# Designing a Minibinder for a β-Sheet Edge in a DUF11 Protein

The edge of a β-sheet poses a twofold chemical problem. Its exposed backbone groups need hydrogen-bond partners in a precise geometry, while the side chains beside them need a complementary surface. Here such a site belongs to a DUF11 domain-containing protein from Streptomyces, and the partner is a 64-residue minibinder.

Target sequence: MRSRIWLLVLAATALISPTTLASGASAAVTKVEYAYSSPEISEDGETVTWHWTLVNTGDGDADNVVLVHQLTPALKVIRVSAPCEAGTQTTTCRYGSLAAGGRREGELVAQVPEGSSGSVQIKGRVTWREPAPGQSPAIGSTDGRR

Starting binder sequence: MRTVEVEVEEEPFPDGRVVVRIRVRSYKPNLGLTAEAVQVIYRLPDGSLKVDGWRLRIERRRRR

Backbone model:
Amino acid sequence: MRSRIWLLVLAATALISPTTLASGASAAVTKVEYAYSSPEISEDGETVTWHWTLVNTGDGDADNVVLVHQLTPALKVIRVSAPCEAGTQTTTCRYGSLAAGGRREGELVAQVPEGSSGSVQIKGRVTWREPAPGQSPAIGSTDGRR
Amino acid sequence: MRTVEVEVEEEPFPDGRVVVRIRVRSYKPNLGLTAEAVQVIYRLPDGSLKVDGWRLRIERRRRR
């Protein structure tokens, strides 16, 4: 039962109530999702590019949004979009706050694996905090937020 | 266009899961390079999505 109109009317008559003045952050849902493009090999065959998008598809703000990219095996990262920083195994993008419906983009360019054949996997891991302390580290690739 | 092929397969299950495989193959004949990338997406019964990353395999044939 979603009687938003009915609750709105009751909330309006109780407008003075302090409980309705809470920022509403506790009722909002945040869900940050990301997706990679298919990898693109450069014309000279020496680099590979992944482009990503990241969207808060929920109706509440997300704080401390972090997207970590992991290449397996590690490749030399030649370039990555701000605000990302490449490390040895991972590339970390700290996006700060992301409003509901907010969107970010970026790309990562790495050297193609050497040799006559090679393979690489890219995985992402996104974490964020709802407006509350207690964020856990190492949120797996599954299962929503935290 | 002639150097990139995309296949998408959807496999629904009775419990409402759908497994989507996206396979992208590309060809650079002047380099003797072939690339195949696969992404797997799971649509769960509650409507949520779980996305694996991309797995890319590259092969180079002998140069001319």
């Amino acid at each position: 039962m979603r009687s938003r109109i009915w609750l709105l009317v009751l909330a309006a008559t109780a407008l003075i109530s302090p409980t309705t003045l809470a920022s509403g952050a506790s009722a909002a849902v945040t869900k940050v999702e990301y997706a990679y493009s298919s990898p693109e090999i450069s014309e000279d065959g020496e680099t590979v590019t992944w482009h990503w998008t990241l969207v808060n598809t929920g109706d509440g703000d997300a704080d401390n949004v972090v997207l970590v990219h992991q290449l397996t095996p590690a490749l030399k990262v030649i370039r990555v979009s701000a605000p990302c920083e490449a490390g040895t195994q991972t590339t970390t993008c700290r996006y700060g706050s992301l409003a509901a419906g907010g969107r970010r983009e970026g790309e990562l360019v790495a050297q193609v694996p050497e040799g006559s054949s090679g393979s690489v996997q890219i995985k992402g891991r996104v974490t964020w905090r709802e407006p509350a302390p207690g964020q856990s580290p190492a949120i797996g690739s599954t299962d929503g937020r935290r | 266009m002639r150097t990139v092929e995309v296949e998408v397969e959807e496999e629904p299950f009775p419990d409402g899961r759908v497994v989507v495989r996206i396979r992208v193959r590309s060809y650079k004949p002047n380099l003797g390079l072939t690339a195949e990338a696969v992404q797997v997406i799971y649509r769960l019964p509650d409507g949520s999505l779980k996305v694996d990353g991309w797995r890319l395999r590259i092969e180079r044939r002998r140069r001319r």

In the starting model, the binder's fourth strand runs along a target strand: binder Trp54, Leu56, Ile58 and Arg60 pair backbone to backbone with target Ile122, Val120, Gly118 and Ser116, respectively. Other binder residues meet a target loop extending from Ser37 to Gly45.

Each candidate makes substitutions in the current lead, the best binder so far, and is compared with it. All structures and outcomes come from predicting a complex and scoring its interface, and none is confirmed by experiment.

## 1. V24N and L31H

With V24N and L31H, the candidate is far inferior to the starting design by the score. Binder Val24 and Leu31 originally rest against target Ser38 and Asp44, and their polar replacements leave no reliably predicted complex. Lost packing may be responsible at either position. The starting design remains the current lead.

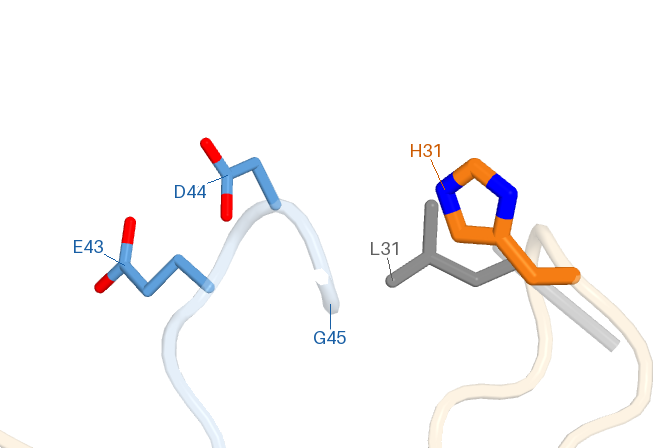
L31H near target Glu43, Asp44 and Gly45, with the variant overlaid on the earlier pose, the old side chain gray, the new one orange and target residues blue. Each close-up shows one of several predicted models, with close polar atoms joined by dashes; the description keeps to bonds found in a majority of the models.

## 2. R57H, E59S and R60Y

Together, R57H, E59S and R60Y are expected to hurt greatly. In the current lead, binder Arg57 and Glu59 only graze the target, whereas Arg60 hydrogen-bonds to the backbone of target Gly45, Pro113 and Gly115. Tyrosine cannot reproduce arginine's spread of hydrogen-bond donors, which may explain why this candidate cannot be placed with confidence. It is set aside.

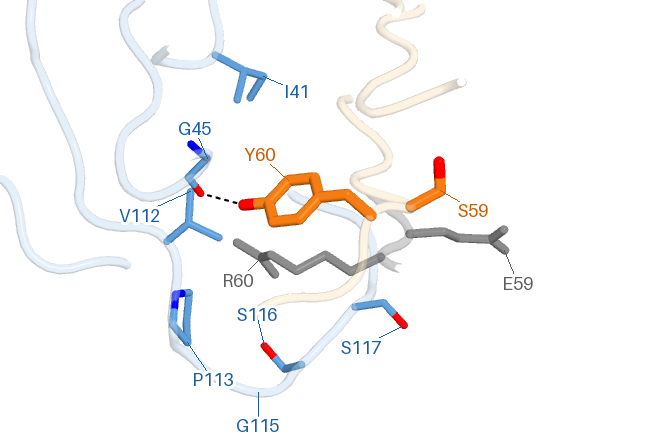
R60Y and E59S, with target residues including Gly45, Pro113, Gly115 and Ser117.

## 3. V4R and V51N

The pair V4R and V51N is superior by the score. Neither valine engages the target much, but binder Arg4 now hydrogen-bonds to target Ser38, and binder Asn51 lies against target Tyr34 and bonds to its backbone. A salt bridge also appears between binder Asp52 and target Lys123. The polar side chains seem to recruit partners unavailable to valine, and both are carried forward.

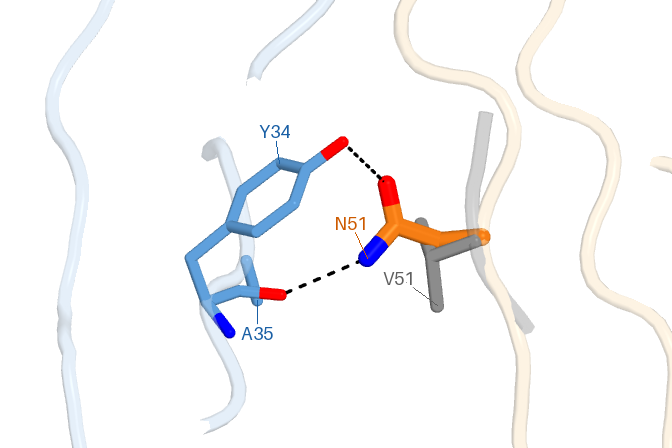
V51N beside target Tyr34 and Ala35, with the old binder overlaid on the new pose.

## 4. K28R and L31I

Combining K28R with L31I is expected to hurt. Binder position 28 trades packing against target Ile41 for contact with Glu43 and hydrogen bonds to the target backbone from Ile41 to Glu43. Binder Ile31 still meets target Asp44. Although other contacts form, binder Arg60 loses its bonds to target Pro113 and Gly115, a loss that may outweigh the gains. Neither substitution is kept.

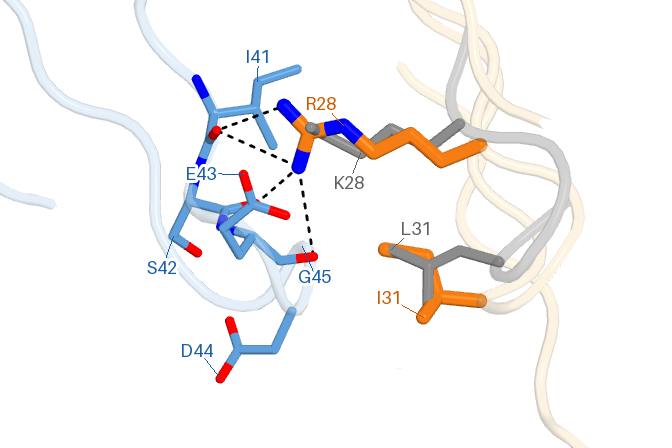
K28R and L31I along the target loop from Ile41 to Gly45.

## 5. R2E, V6E and S26V

The candidate carrying R2E, V6E and S26V is superior by the score and becomes the current lead. None of the old residues makes steady contact, and of the new ones only Glu6 brushes the target, at Ser38. Elsewhere, the backbone of binder Asn51 gains a bond to target Tyr34, and binder Arg62 reaches target Ser116. However, binder Arg4 and Trp54 lose bonds to target Ser38 and Tyr36, respectively. These contacts do not clearly explain the gain.

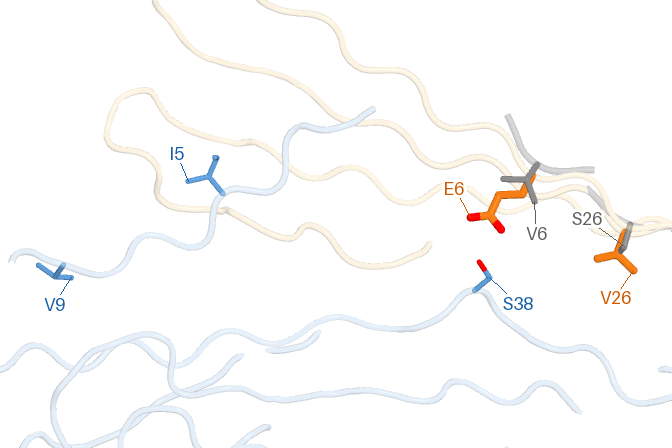
V6E and S26V, with target Ile5, Val9 and Ser38.

## 6. L31R and L49A

Introducing L31R and L49A is expected to hurt severely, so the current lead stands. Binder Leu31 contacts target Asp44, while binder Leu49 only skims target Glu33. Arginine might seem a natural partner for an acidic loop, yet no dependable complex emerges. Either leucine could matter.

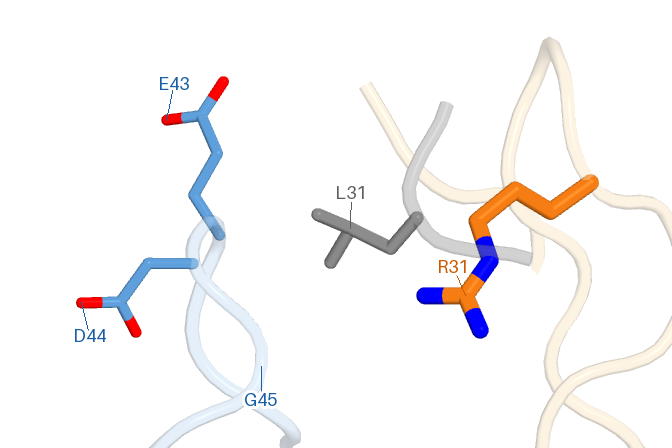
L31R near target Glu43, Asp44 and Gly45, with the variant overlaid on the earlier pose.

## 7. D52A and L56I

D52A and L56I give a candidate that is inferior by the score and is not retained. Binder Ala52 cannot form the salt bridge to target Lys123. Binder Ile56 preserves the strand pairing and contact with target Trp50, but its side chain leaves target Val48 and Val120 for Pro39. The missing charge, the altered branching or both may account for the decline.

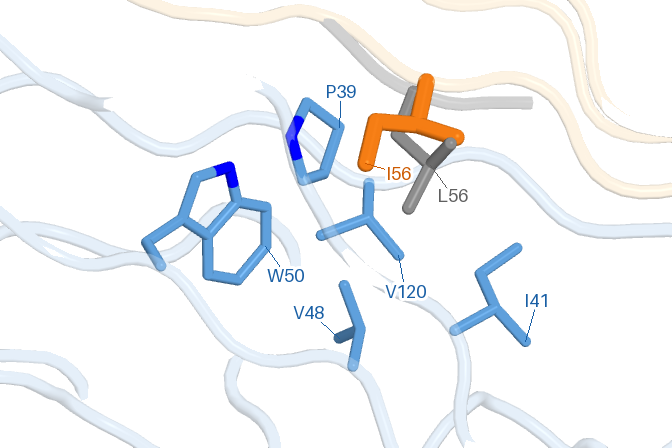
L56I among target Pro39, Ile41, Val48, Trp50 and Val120.

## 8. R4V and N51V

Restoring the original valines through R4V and N51V is expected to hurt. Binder position 4 loses its hydrogen bond, now directed to the backbone of target Pro39, and position 51 gives up its bonds and close packing with target Tyr34. This agrees with candidate 3, though it again tests the pair jointly. Arg4 and Asn51 stay in the binder.

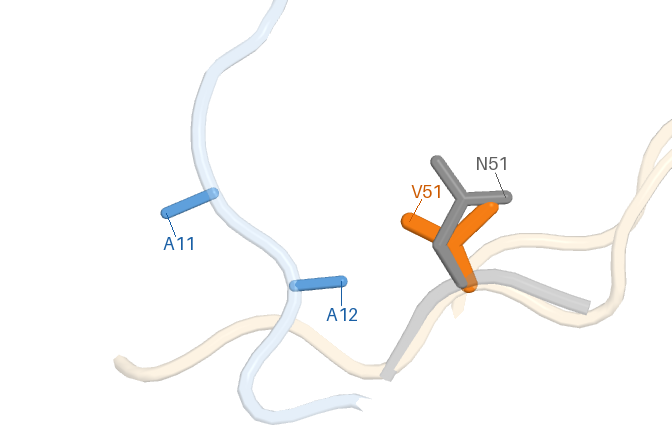
N51V, with target Ala11 and Ala12 and the old binder overlaid on the new pose.

## 9. R43H and R62L

After R43H and R62L, the score is essentially unchanged, and the current lead is retained. Binder position 43 has no lasting target contact with either side chain. Binder Leu62 lacks the contact that arginine makes with target Ser116, suggesting that this interaction contributes little.

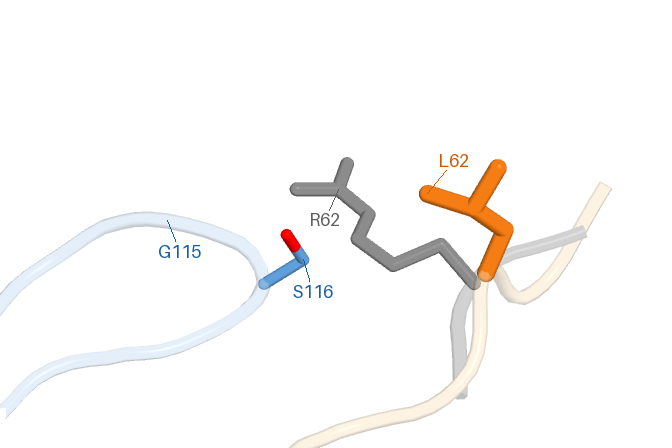
R62L near target Gly115 and Ser116.

## 10. L31N, A35M and K50E

As a group, L31N, A35M and K50E are expected to help, and all enter the current lead. Binder Asn31 exchanges packing at target Asp44 for a hydrogen bond to the backbone of target Glu43. Binder Met35 covers target Pro39 and Ile41, a nonpolar surface that alanine scarcely reaches, while position 50 remains without steady contact.

Binder Leu33 also settles against target Ile41 and Gly45, and binder Glu59 against target Ser117, although binder Leu56 and Arg62 lose some packing. A closer fit to the loop plausibly explains the gain, but no single substitution can claim it.

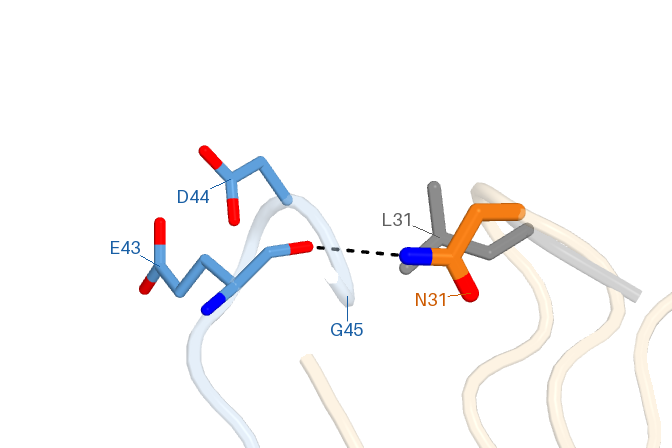
L31N beside target Glu43, Asp44 and Gly45, with the old binder overlaid on the new pose.

## 11. M35I, L56F and E59L

The combination of M35I, L56F and E59L is far inferior by the score and is discarded. Binder Phe56 adds contacts with target Ile41, Val48 and Val120, but the binder shifts position. Its Ile35 misses target Pro39, its Leu59 leaves target Ser117, and its Leu33 parts from the loop. Binder Glu2 also approaches the like-charged target Glu43. The larger ring may gain local packing at the expense of the overall fit.

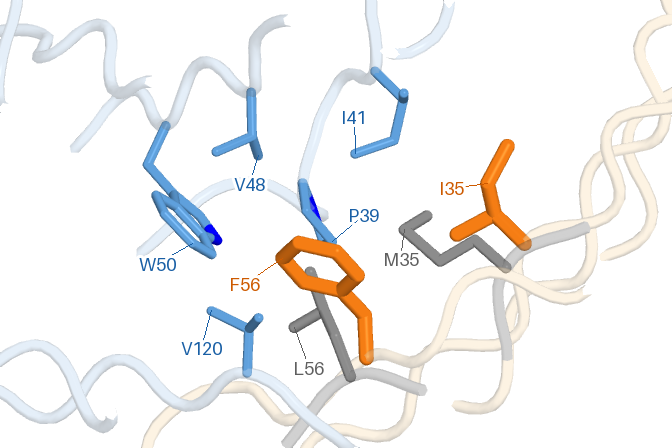
L56F and M35I among target Pro39, Ile41, Val48, Trp50 and Val120.

## 12. N31D, M35Q and R62M

N31D, M35Q and R62M are together expected to hurt greatly, and none is adopted. The binder's placement becomes uncertain. Its Asp31 would put a negative charge where asparagine bonds to the backbone of acidic target Glu43, and its Gln35 would bring a polar amide to target Pro39 and Ile41. Both are likelier causes than the loss of binder Arg62, which has no steady contact.

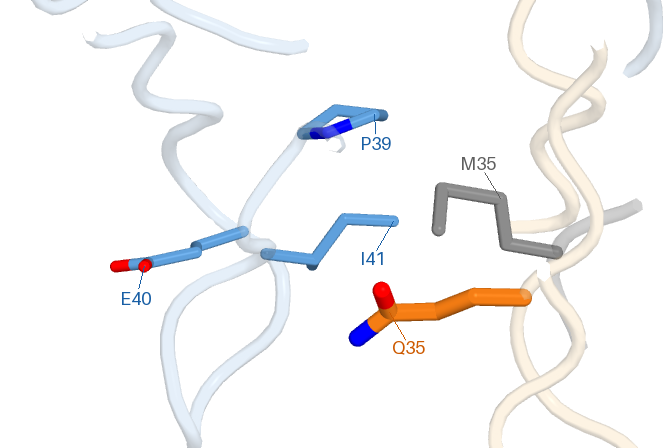
M35Q beside target Pro39, Glu40 and Ile41.

## 13. N31H, Q39I and R60I

With N31H, Q39I and R60I, the candidate is far inferior by the score, leaving the current lead in place. No trustworthy arrangement is predicted. Isoleucine cannot replace the side-chain bonds from binder Arg60 to target Pro113 and Gly115, and histidine may disturb the bond from binder position 31 to target Glu43. Binder Gln39 has only a glancing contact with target Tyr36 to lose.

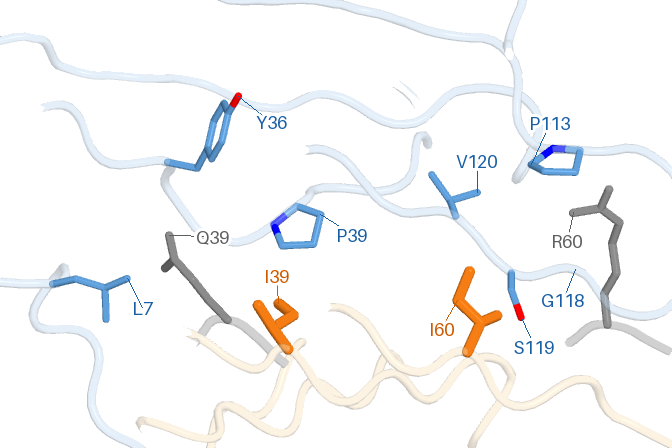
R60I and Q39I overlaid on the earlier pose, with target residues including Tyr36, Pro39, Pro113 and Gly118.

## 14. N31L, N51R and I58L

Making N31L, N51R and I58L is expected to hurt, and the set is dropped. Binder Leu58 keeps isoleucine's contacts with target Val112 and Gly118. Binder Arg51 still bonds to the backbone of target Tyr34 but leans on target Ala35 instead. Binder Leu31 returns to target Asp44, forfeiting the bond to Glu43. Binder Leu33 also loses its loop contacts and Leu49 its bond to target Glu33, so the cost probably lies away from position 58.

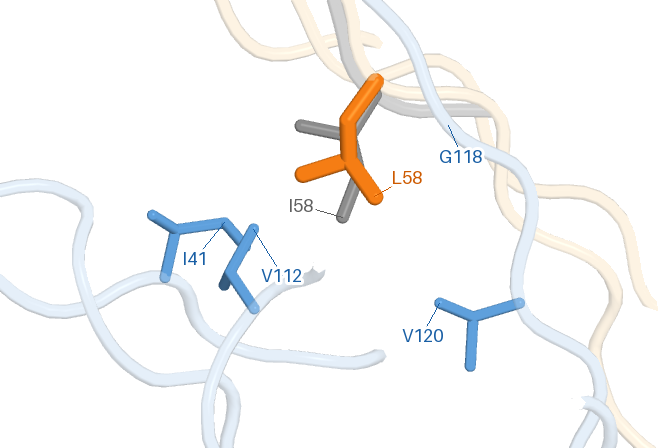
I58L among target Ile41, Val112, Gly118 and Val120.

## 15. K28A, S48T and E59P

The substitutions K28A, S48T and E59P yield a far inferior candidate by the score and are not kept. Binder Thr48 gains a hydrogen bond to target Lys31, but binder Ala28 loses lysine's packing and hydrogen bond with target Ile41. The binder moves, separating its Leu33 from the loop and breaking the bond from its Arg60 to target Pro113. Binder Pro59, now hardly reaching target Ser117, has no backbone NH and may distort the pairing strand.

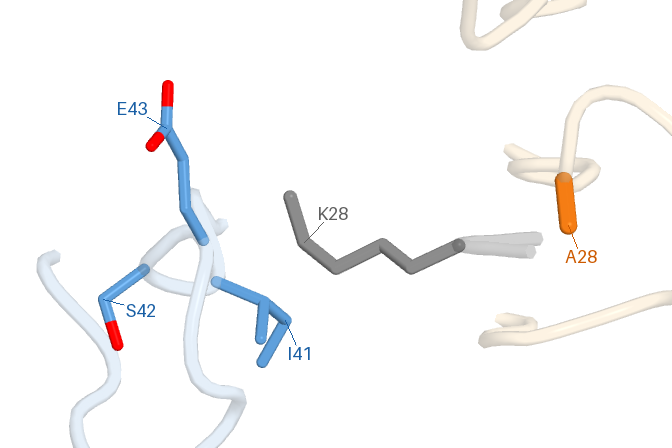
K28A near target Ile41, Ser42 and Glu43.

## 16. K28V, G47H and W54T

Taken together, K28V, G47H and W54T are expected to hurt severely. In the current lead, binder Trp54 nestles among target residues Tyr36 to Pro39, Trp50 and Ile122, and bonds to the backbone of target Ser37. Threonine is probably too small to fill that space. The candidate also removes binder Lys28 and the noncontacting Gly47, so its lack of a well-defined complex has several possible causes. It is set aside.

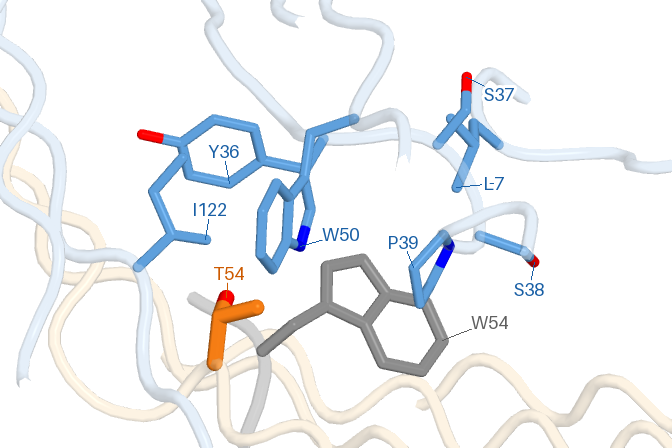
W54T, with target residues including Tyr36, Ser37, Pro39, Trp50 and Ile122.

## 17. K28L, D52K and W54N

A candidate bearing K28L, D52K and W54N is far inferior by the score and is not carried forward. Again the prediction cannot place the binder reliably. Besides removing the indole ring and the lysine that bonds to target Ile41, this set reverses the charge facing target Lys123. Lost packing and electrostatic repulsion may both contribute.

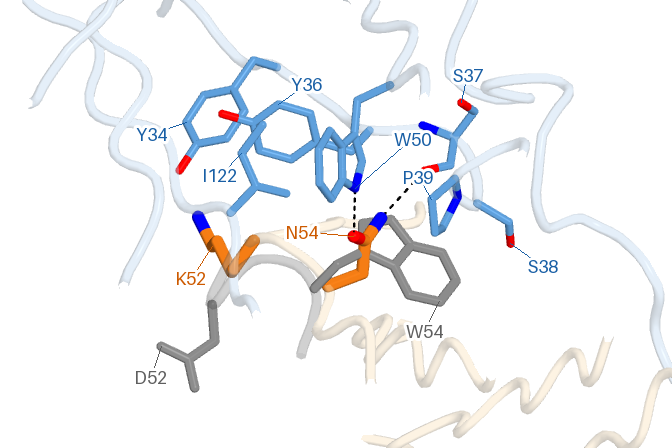
W54N and D52K, with target residues including Tyr34, Tyr36, Pro39, Trp50 and Ile122.

## 18. L33I, G53A and L56N

Jointly, L33I, G53A and L56N are expected to hurt greatly, and the current lead holds. No credible complex is modelled. Binder Asn56 would place an amide where leucine meets the nonpolar target Pro39 and Trp50. Binder Ile33 might also fit target Ile41 and Gly45 less well, and binder Ala53 adds a methyl group where glycine lightly contacts target Tyr36, Ile122 and Lys123.

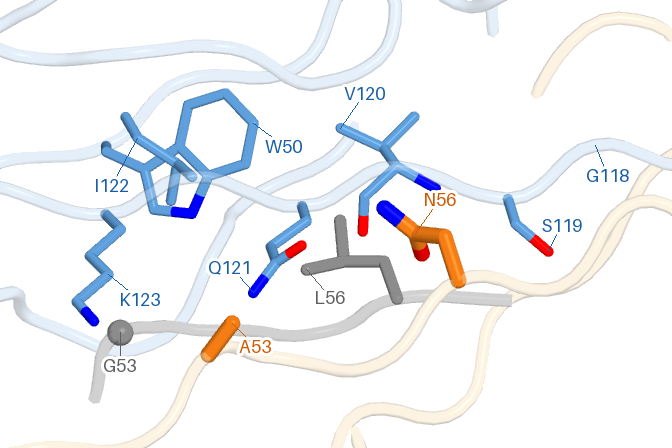
L56N and G53A overlaid on the earlier pose, with target Trp50 and the strand from Gly118 to Lys123.

## What this target wants from a binder

The best design is candidate 10, which is far superior to the start by the score. It carries R2E, V4R, V6E, S26V, L31N, A35M, K50E and V51N.

Final binder sequence: METREEEVEEEPFPDGRVVVRIRVRVYKPNNGLTMEAVQVIYRLPDGSLENDGWRLRIERRRRR

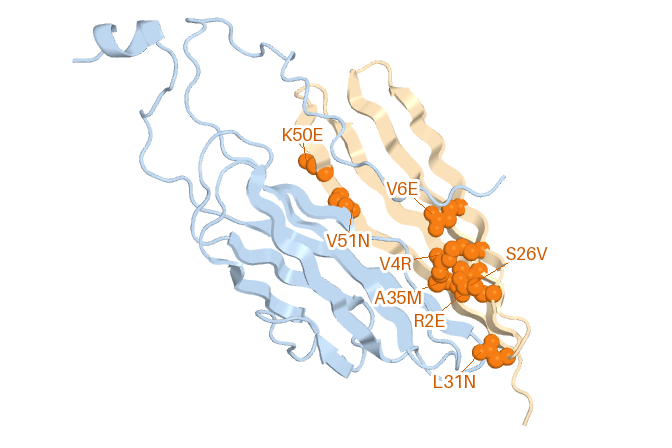
The whole final complex, with the target pale blue, the binder pale orange and side chains that differ from the start as orange spheres.

Because the substitutions come in groups, preferences at single positions are inferences. The predictions favor a binder strand that pairs with the target from Ser116 to Ile122. On that strand they favor a large aromatic at Trp54, aliphatic side chains at Leu56 and Ile58, and a long hydrogen-bond donor at Arg60. Binder Asn51 and Asp52 extend the interface, offering an amide to target Tyr34 and a negative charge to target Lys123.

Along the target loop, the predictions favor nonpolar binder Leu33 and Met35 around target Ile41, with binder Arg4, Lys28 and Asn31 hydrogen-bonding to the loop's backbone. They disfavor combinations that shrink binder Trp54, replace Lys28 or Arg60, remove the charge of Asp52, change the shape or polarity of Leu56, put a charge at position 31, or place proline in the pairing strand.